Changing a nanobody against a bacterial ester cyclase

The target is an ester cyclase from Gammaproteobacteria, and the sequence used here may be just one domain of the protein. The site combines loops, which contribute acidic, nonpolar and backbone groups, with neighboring helices.

Target sequence: MSENSTLDTNKALVRRNFEAIWSQGNLAVADEILAPDYVGHIATLPDAVHGTEAFKQLIAMYHCSFPDTRFEIQDQIAEGNKIATRWIAYGTHRGEFMGIAPSGETMSVTGMSFHRIENGRILESWDDWDALSMLQGMTEDVFQSLSMRI

Starting nanobody (VHH): QVQLQESGGGLVQAGGSLRLSCAASERTISRLSVGWFRQGPGKEREFAAAITRSGLLTYYADSVKGRFTISRDNDKNTVYLQMNSLKPDDTAVYYCAAALLFYPLYYDREEYFDYWGQGTQVTVSS

Structure prediction before any mutation:
């Protein structure tokens, strides 16, 4: 397999992670494309997510809060076994999120992710987004509390 | 900064009931998810119960499930822990803890609670 074919394969793997898992909530795909010792670094979590079962729990929780979640990939760059992805996520806040009651607001947030591929599977990810703007869309008082701390 | 104050502790016979209260300074309880942790004699501090800021979700340790009920009354700036069917093993110092952001995956982990009360003693005699 050529270097360009491997990079395209890795990009496709990461794209499938966003489309099937994050957007559609298809948790069975996580067992197929993530390594058993997967580690995820997620913007709204203070510690890394270890293993595929914890990752599936996280995805399920996001879909309970935002059942219409949809990710649109804007750009991807790949080098070696690493893929950087720029995306926009959409959703409607219909369930409790981080203790905040559902607001009913339709929201979008921009973000970026890095994925590290080993043996044809996603071994590690970093998913970062504008979490402050997301929280502001849900409730003004959390934003004011955070601003007062700064 | 947020300060938490527990009340309602005391001595009770096995099978009895107590209600603990937790109030937040400057009437800030409505902005907080609240948990109760307890530390029995010679034991590590352990999770007992939590209620999210919205009040929509509650969590319980297996050892108290069905006997304890956590609730909130934001108008009174208070979270309650109703403890029924108390056992000698429930003897502990009970701590109120609060979080600005709640992490459902880590609902029972002390490090994700930002503010802590001084604790109130509950003693259950046999």

Residues are numbered sequentially along each chain, without an antibody numbering scheme. All structures and binding effects here are computed rather than measured, so they could be mistaken.

At the start, the binder's CDR2 lies against the target loop around E96 and G99. Its CDR3 reaches the target's L45 to D47 loop, M98, and the helical surfaces around L58 and R149. Each candidate is made from the working design, meaning the best one so far, and is compared with it.

Can L105→Y be regarded as beneficial for engaging the target? No, it is predicted to be detrimental. In CDR3, leucine packs against the target's helical Q57 and L58. Tyrosine keeps Q57, hydrogen bonds to its backbone and reaches M61, while the binder's Y103 picks up target T44. The contact with L58 disappears, however. A branched aliphatic side chain may fit this patch better than a ring, even one that adds a hydrogen bond.

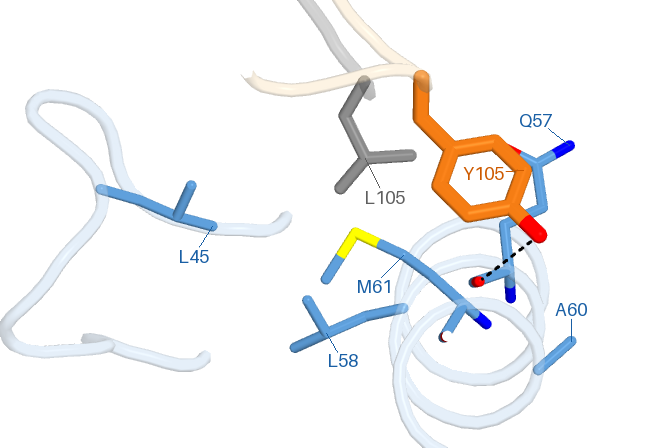
L105→Y beside target Q57, L58 and M61, with the old side chain in gray, the new one in orange and target residues in blue. The close-ups each come from a single predicted structure, whose polar contacts are dashed; only those that persist from model to model count as bonds in the text.

Does the L101→V/P104→D variant retain less affinity than the working design? Yes, it is predicted to retain less. Both positions are in CDR3. The shorter valine leaves target M98 and L135 and rests against R149. Aspartate still touches target M61, as proline did, but brings a negative charge near target E96. The binder's F102 also loses its backbone hydrogen bond to target M98. Poorer nonpolar packing, repulsion and a loop freed from proline's constraint could all contribute.

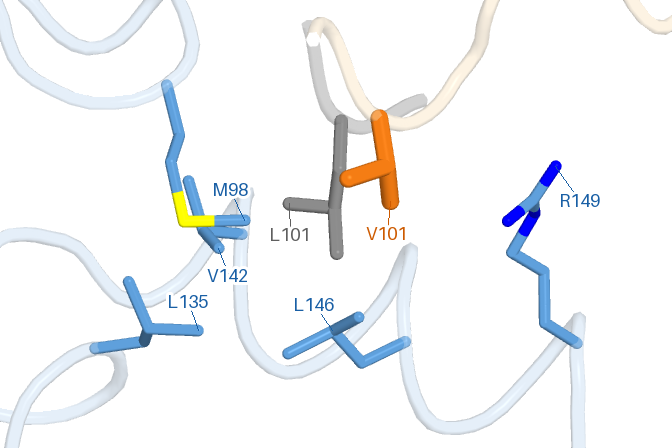
L101→V with target M98, L135 and R149.

If we swap in L56→W/L101→V, does the binder hold the target any differently? Yes, it is predicted to lose much of its hold. Originally, L56 in CDR2 packs against target E96, and L101 against target M98 and L135. The variant has no reliable modelled placement, so there are no new contacts to interpret. Valine at 101 has now appeared in two weaker candidates, though never alone.

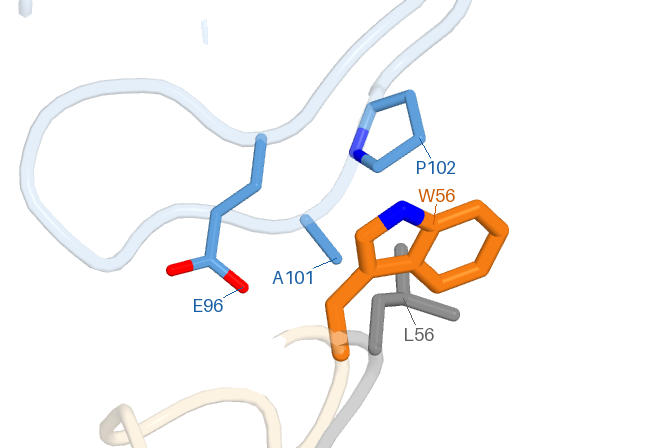
L56→W near target E96, A101 and P102.

Is L100→I likely to improve, impair or maintain binding? It likely improves it. At this CDR3 position, leucine touches only the target's R149, whereas isoleucine also packs against S145 and L146 on the same helix. The two side chains are equal in size, but isoleucine branches closer to the backbone, which seems to suit the helix surface. This change enters the working design.

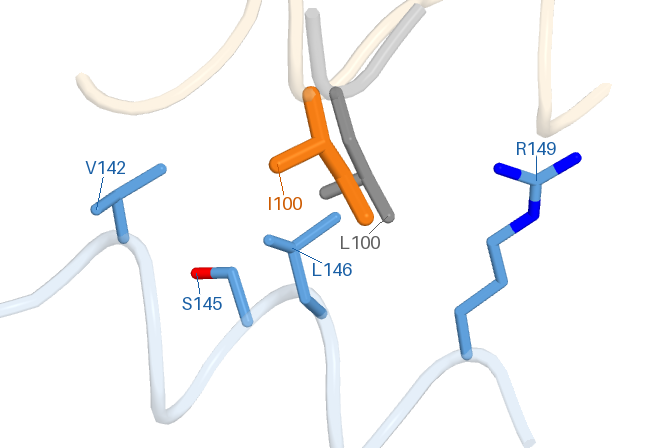
L100→I beside target S145, L146 and R149.

Can L105→N/Y115→R be counted as a benefit? No, it is predicted to be strongly detrimental. The small, polar asparagine only grazes target Q57 and L58, where leucine was well packed. At CDR3 position 115, tyrosine has no lasting contact, while arginine packs against target R149 and hydrogen bonds to the backbone of M148 and R149. The binder's V2 and T28 also reach target M148, and its R31 bonds to target Q144. These additions at the edge apparently cannot make up for the lost nonpolar packing, although the two changes are not separated.

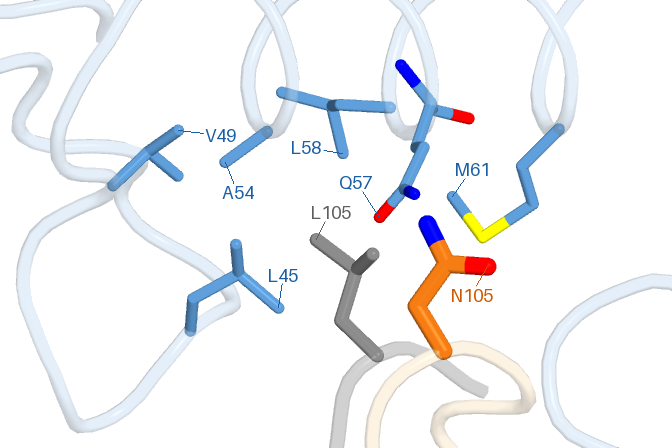
L105→N with target Q57, L58 and M61.

Does L56→H/Y112→I leave the binder with less affinity? Yes, much less is predicted. In the working design, L56 lies against target E96 and P102, and Y112 in CDR3 packs on target P46 and D47 and hydrogen bonds to D47. Isoleucine has no hydroxyl for that bond, and histidine is more polar than leucine. The complex cannot be modelled with confidence, so these remain chemical guesses.

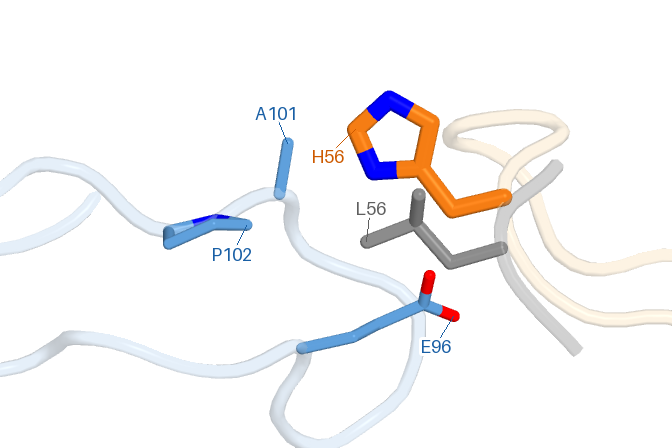
L56→H near target E96, A101 and P102.

With L56→N/Y115→S swapped in, does the binder's hold change? Yes, the modelled hold is far weaker. Asparagine hardly reaches target E96 and gives up leucine's contact with P102. Position 115 makes no persistent contact as either tyrosine or serine. The visible loss is therefore at 56, suggesting that leucine's nonpolar surface matters, though an indirect effect of serine is possible.

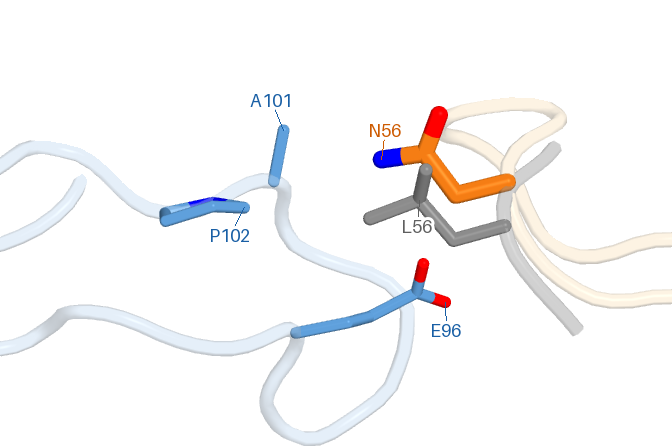
L56→N alongside target E96 and P102.

Should we expect L57→T/Y115→N to improve, impair or maintain binding? An improvement is expected. In CDR2, L57 merely packs against target E96, whereas threonine hydrogen bonds to it, joining the binder's T52 and S54 around that carboxylate. T52 also gains packing against target G99. Asparagine at 115, like tyrosine, has no stable contact. The new hydrogen bond is the most apparent explanation, but neither change is tested alone. Both are carried into the working design.

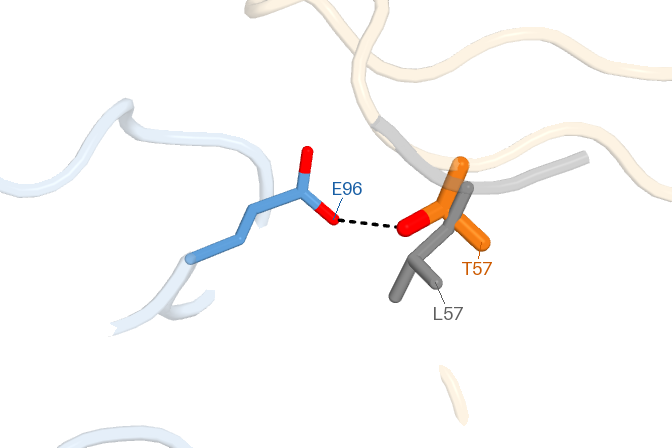
L57→T next to target E96.

Can Y103→T/D114→G be regarded as helpful? No, the prediction is a large loss of binding. In CDR3, Y103 spans target P46 and M98, while the smaller threonine touches only L45. Glycine removes the salt bridge from binder D114 to target R149. The backbone bond between binder F102 and target M98 goes too, as does the packing of binder Y106 on target P46. The ring may help seat the surrounding loop, but its loss cannot be weighed apart from that of the charge pair.

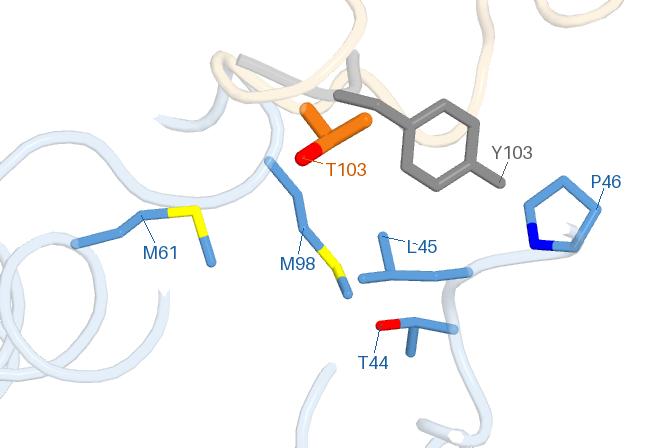
Y103→T among target L45, P46 and M98.

Does R31→S/F102→W retain less affinity than the working design? Yes, its computed affinity is lower. CDR1 position 31 only brushes target D141 and S145 with either side chain. In CDR3, F102 contributes a backbone hydrogen bond to target M98. Tryptophan packs against M98 and G99 but lacks that bond, and binder L105 slips off target L58. The larger ring may gain local contact by displacing the loop.

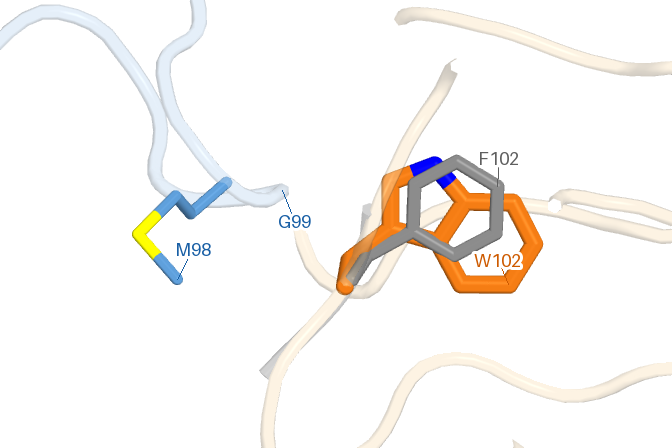
F102→W beside target M98 and G99.

If we substitute R53→L/Y112→R, does the binder grip any differently? Yes, its predicted grip is much poorer. R53 in CDR2 packs against target G99 and forms a salt bridge with D141. Leucine keeps G99 and adds target I100, but cannot pair with the acid. Arginine at 112 stays on target P46, yet loses tyrosine's hydrogen bond to D47 and forms no salt bridge in its place. Having an opposite charge nearby evidently does not ensure the geometry needed to use it.

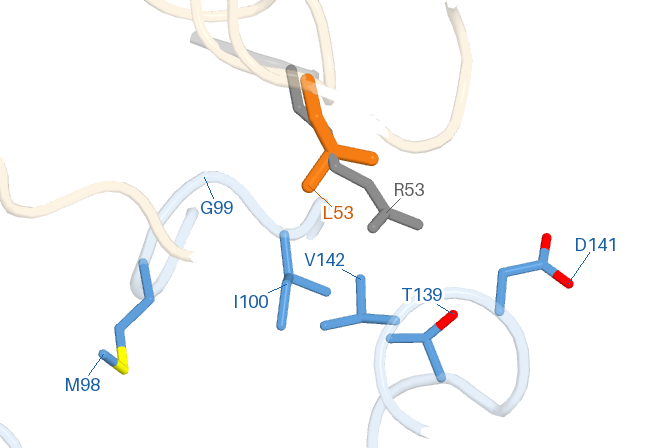
R53→L with target G99, I100 and D141.

Is T57→V/L105→P likely to improve, impair or maintain binding? It likely impairs it severely. Valine resembles threonine in shape but has no hydroxyl, so the hydrogen bond to target E96 becomes simple packing. Proline retains only target M61 of the Q57, L58 and M61 patch that leucine now covers. Binder Y103 gains target T44, but binder T52, L56 and Y106 lose packing on target G99, E96 and P46, respectively. Both binder loops seem less well seated.

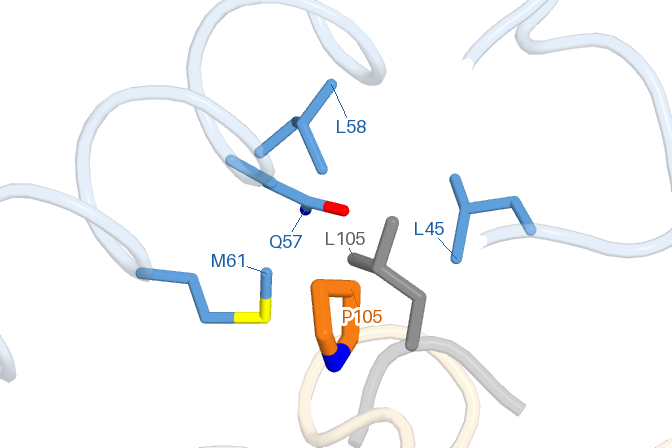
L105→P near target Q57, L58 and M61.

Can L56→R/T57→M be considered beneficial? No, it is modelled as highly detrimental. Although arginine could in principle pair with target E96, it leaves that residue and packs against target P102. Methionine touches E96 but cannot supply threonine's hydrogen bond. Farther away, binder L101 loses contact with target L146. Long side chains may be poorly suited to this closely fitted stretch of CDR2.

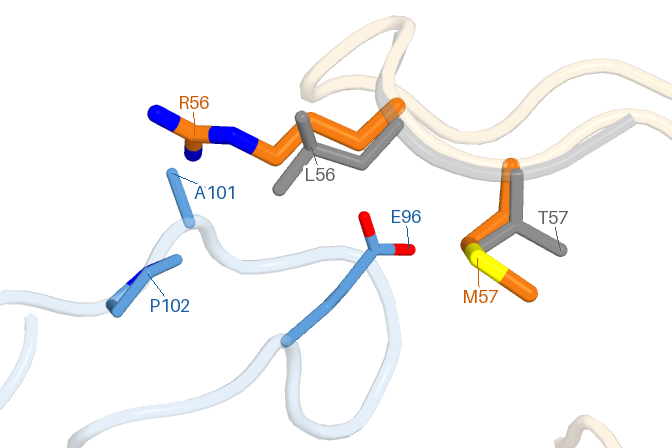
L56→R/T57→M around target E96, A101 and P102.

Does F102→A/Y106→V retain less affinity? Yes, far less is expected. Alanine keeps the backbone hydrogen bond to target M98 and also packs against it, so that bond does not require phenylalanine. In CDR3, Y106 covers target L45, P46 and D47, while valine reaches only P46. Binder L101 again loses target L146. Reduced coverage by position 106 is a plausible cause, though removing the ring at 102 might also unsettle the loop.

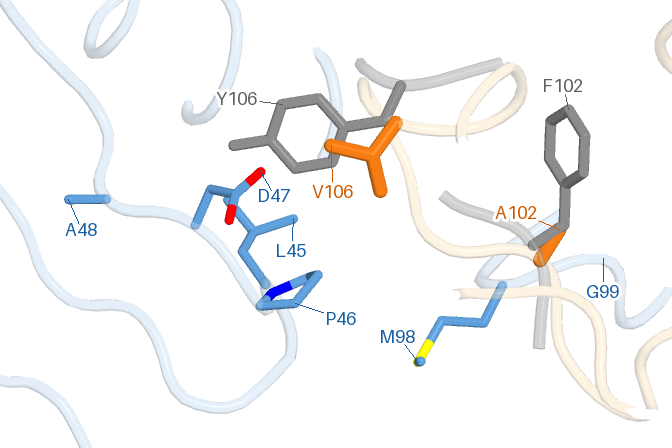
F102→A/Y106→V with target L45, P46, D47 and M98.

If we swap in T57→R/F102→L, does the binder hold on any differently? Yes, it is predicted to hold far less well. Arginine packs against target E96 without a salt bridge, replacing threonine's hydrogen bond. Leucine at 102 preserves the backbone bond to target M98. Elsewhere, binder L56 gains a backbone hydrogen bond to target E96, binder L101 touches target I100, and binder Y106 bonds to the backbone of target A48, while binder L105 loses target L58. The losses at E96 and L58 may matter most, but this mixed picture does not fully explain so large a decline.

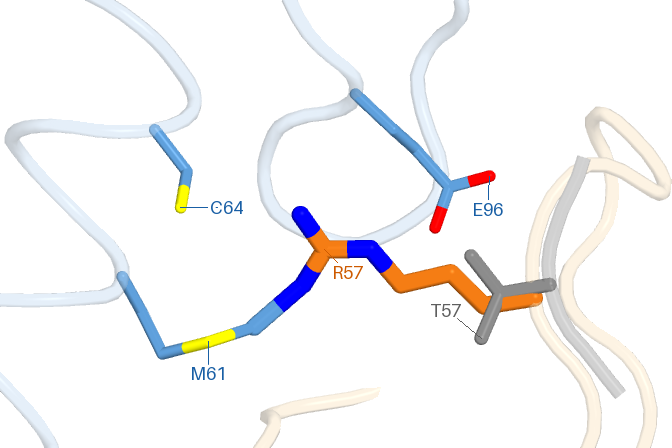
T57→R near target E96, M61 and C64.

Would R31→Q/Y112→E be expected to improve, impair or maintain binding? It is expected to impair it greatly. Glutamine turns arginine's marginal contact into a hydrogen bond with target S145 and packing against M148. Glutamate at 112, however, gives up tyrosine's packing on target P46 and its bond to D47, and sets a negative charge beside that aspartate. The lost contacts and repulsion probably outweigh the gain in CDR1.

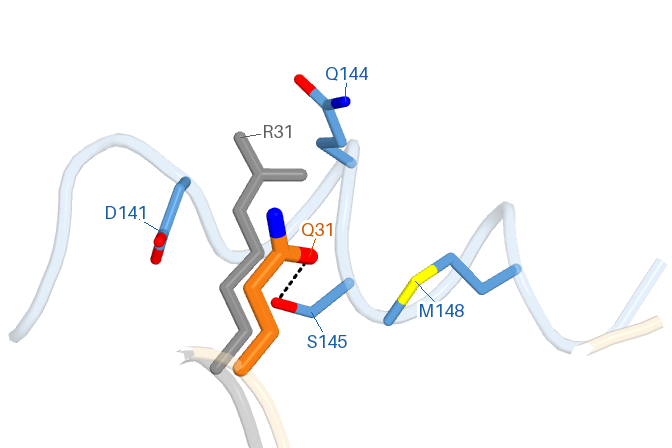
R31→Q with target D141, S145 and M148.

Can R53→E be regarded as beneficial for engagement? No, it is predicted to be detrimental. Reversing the charge removes the salt bridge to target D141, and glutamate makes only glancing contact with target G99 and I100. Binder R31 gains packing against target Q144, apparently without compensating. Because this change is made alone, it directly supports arginine at 53, probably for both its charge and its reach.

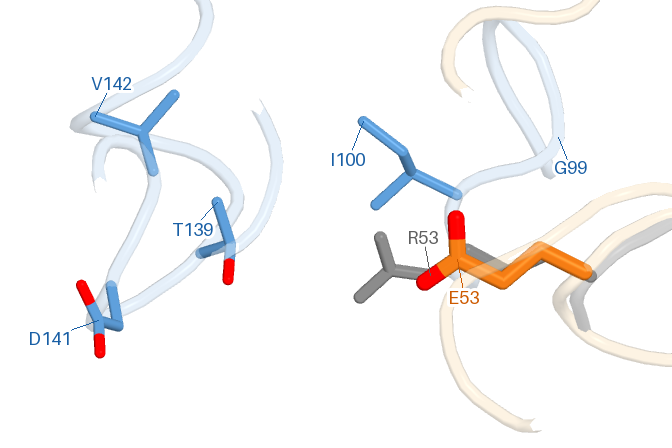
R53→E beside target G99, I100 and D141.

The best design overall carries L57→T/L100→I/Y115→N. It is predicted to bind far better than the starting nanobody, and its interface is modelled with confidence.

Final sequence: QVQLQESGGGLVQAGGSLRLSCAASERTISRLSVGWFRQGPGKEREFAAAITRSGLTTYYADSVKGRFTISRDNDKNTVYLQMNSLKPDDTAVYYCAAAILFYPLYYDREEYFDNWGQGTQVTVSS

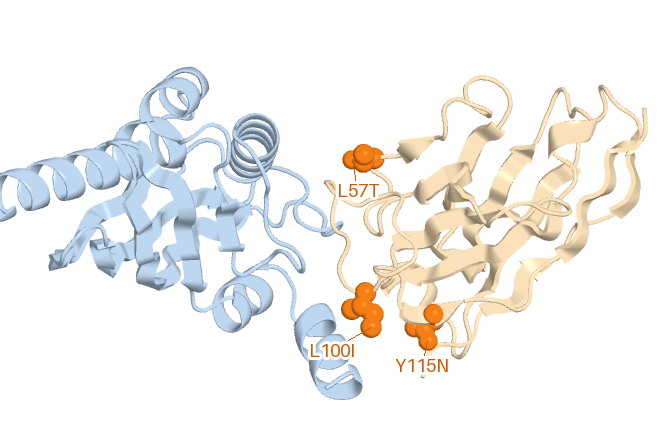
The final complex, with the target in pale blue, the binder in pale orange and the side chains that differ from the start as orange spheres.

In CDR2, the predictions favor small hydroxyl side chains around target E96, supplied by binder T52, S54 and T57, with L56 packing alongside and R53 reaching target D141. Backbone hydrogen bonds from binder S54 to target G99 and from binder F102 to target M98 secure the same target loop.

In CDR3, they favor branched nonpolar side chains against the helices: binder I100 on target L146 and R149, binder L101 on target L146 and the loop residue M98, and binder L105 on target Q57, L58 and M61, with binder P104 also on M61. The binder's tyrosines 103, 106 and 112 surround target P46. Target D47 is met by binder Y112 and R109, and target R149 by binder D114.

The predictions discourage shrinking those tyrosines, replacing the binder's L56, F102 or L105, placing acids near the target's D47, E96 or D141, and trading established contacts for new ones at the edge. The preferences for binder I100, L105 and R53 rest on single changes, while the others come from paired changes or modelled contacts and are less certain.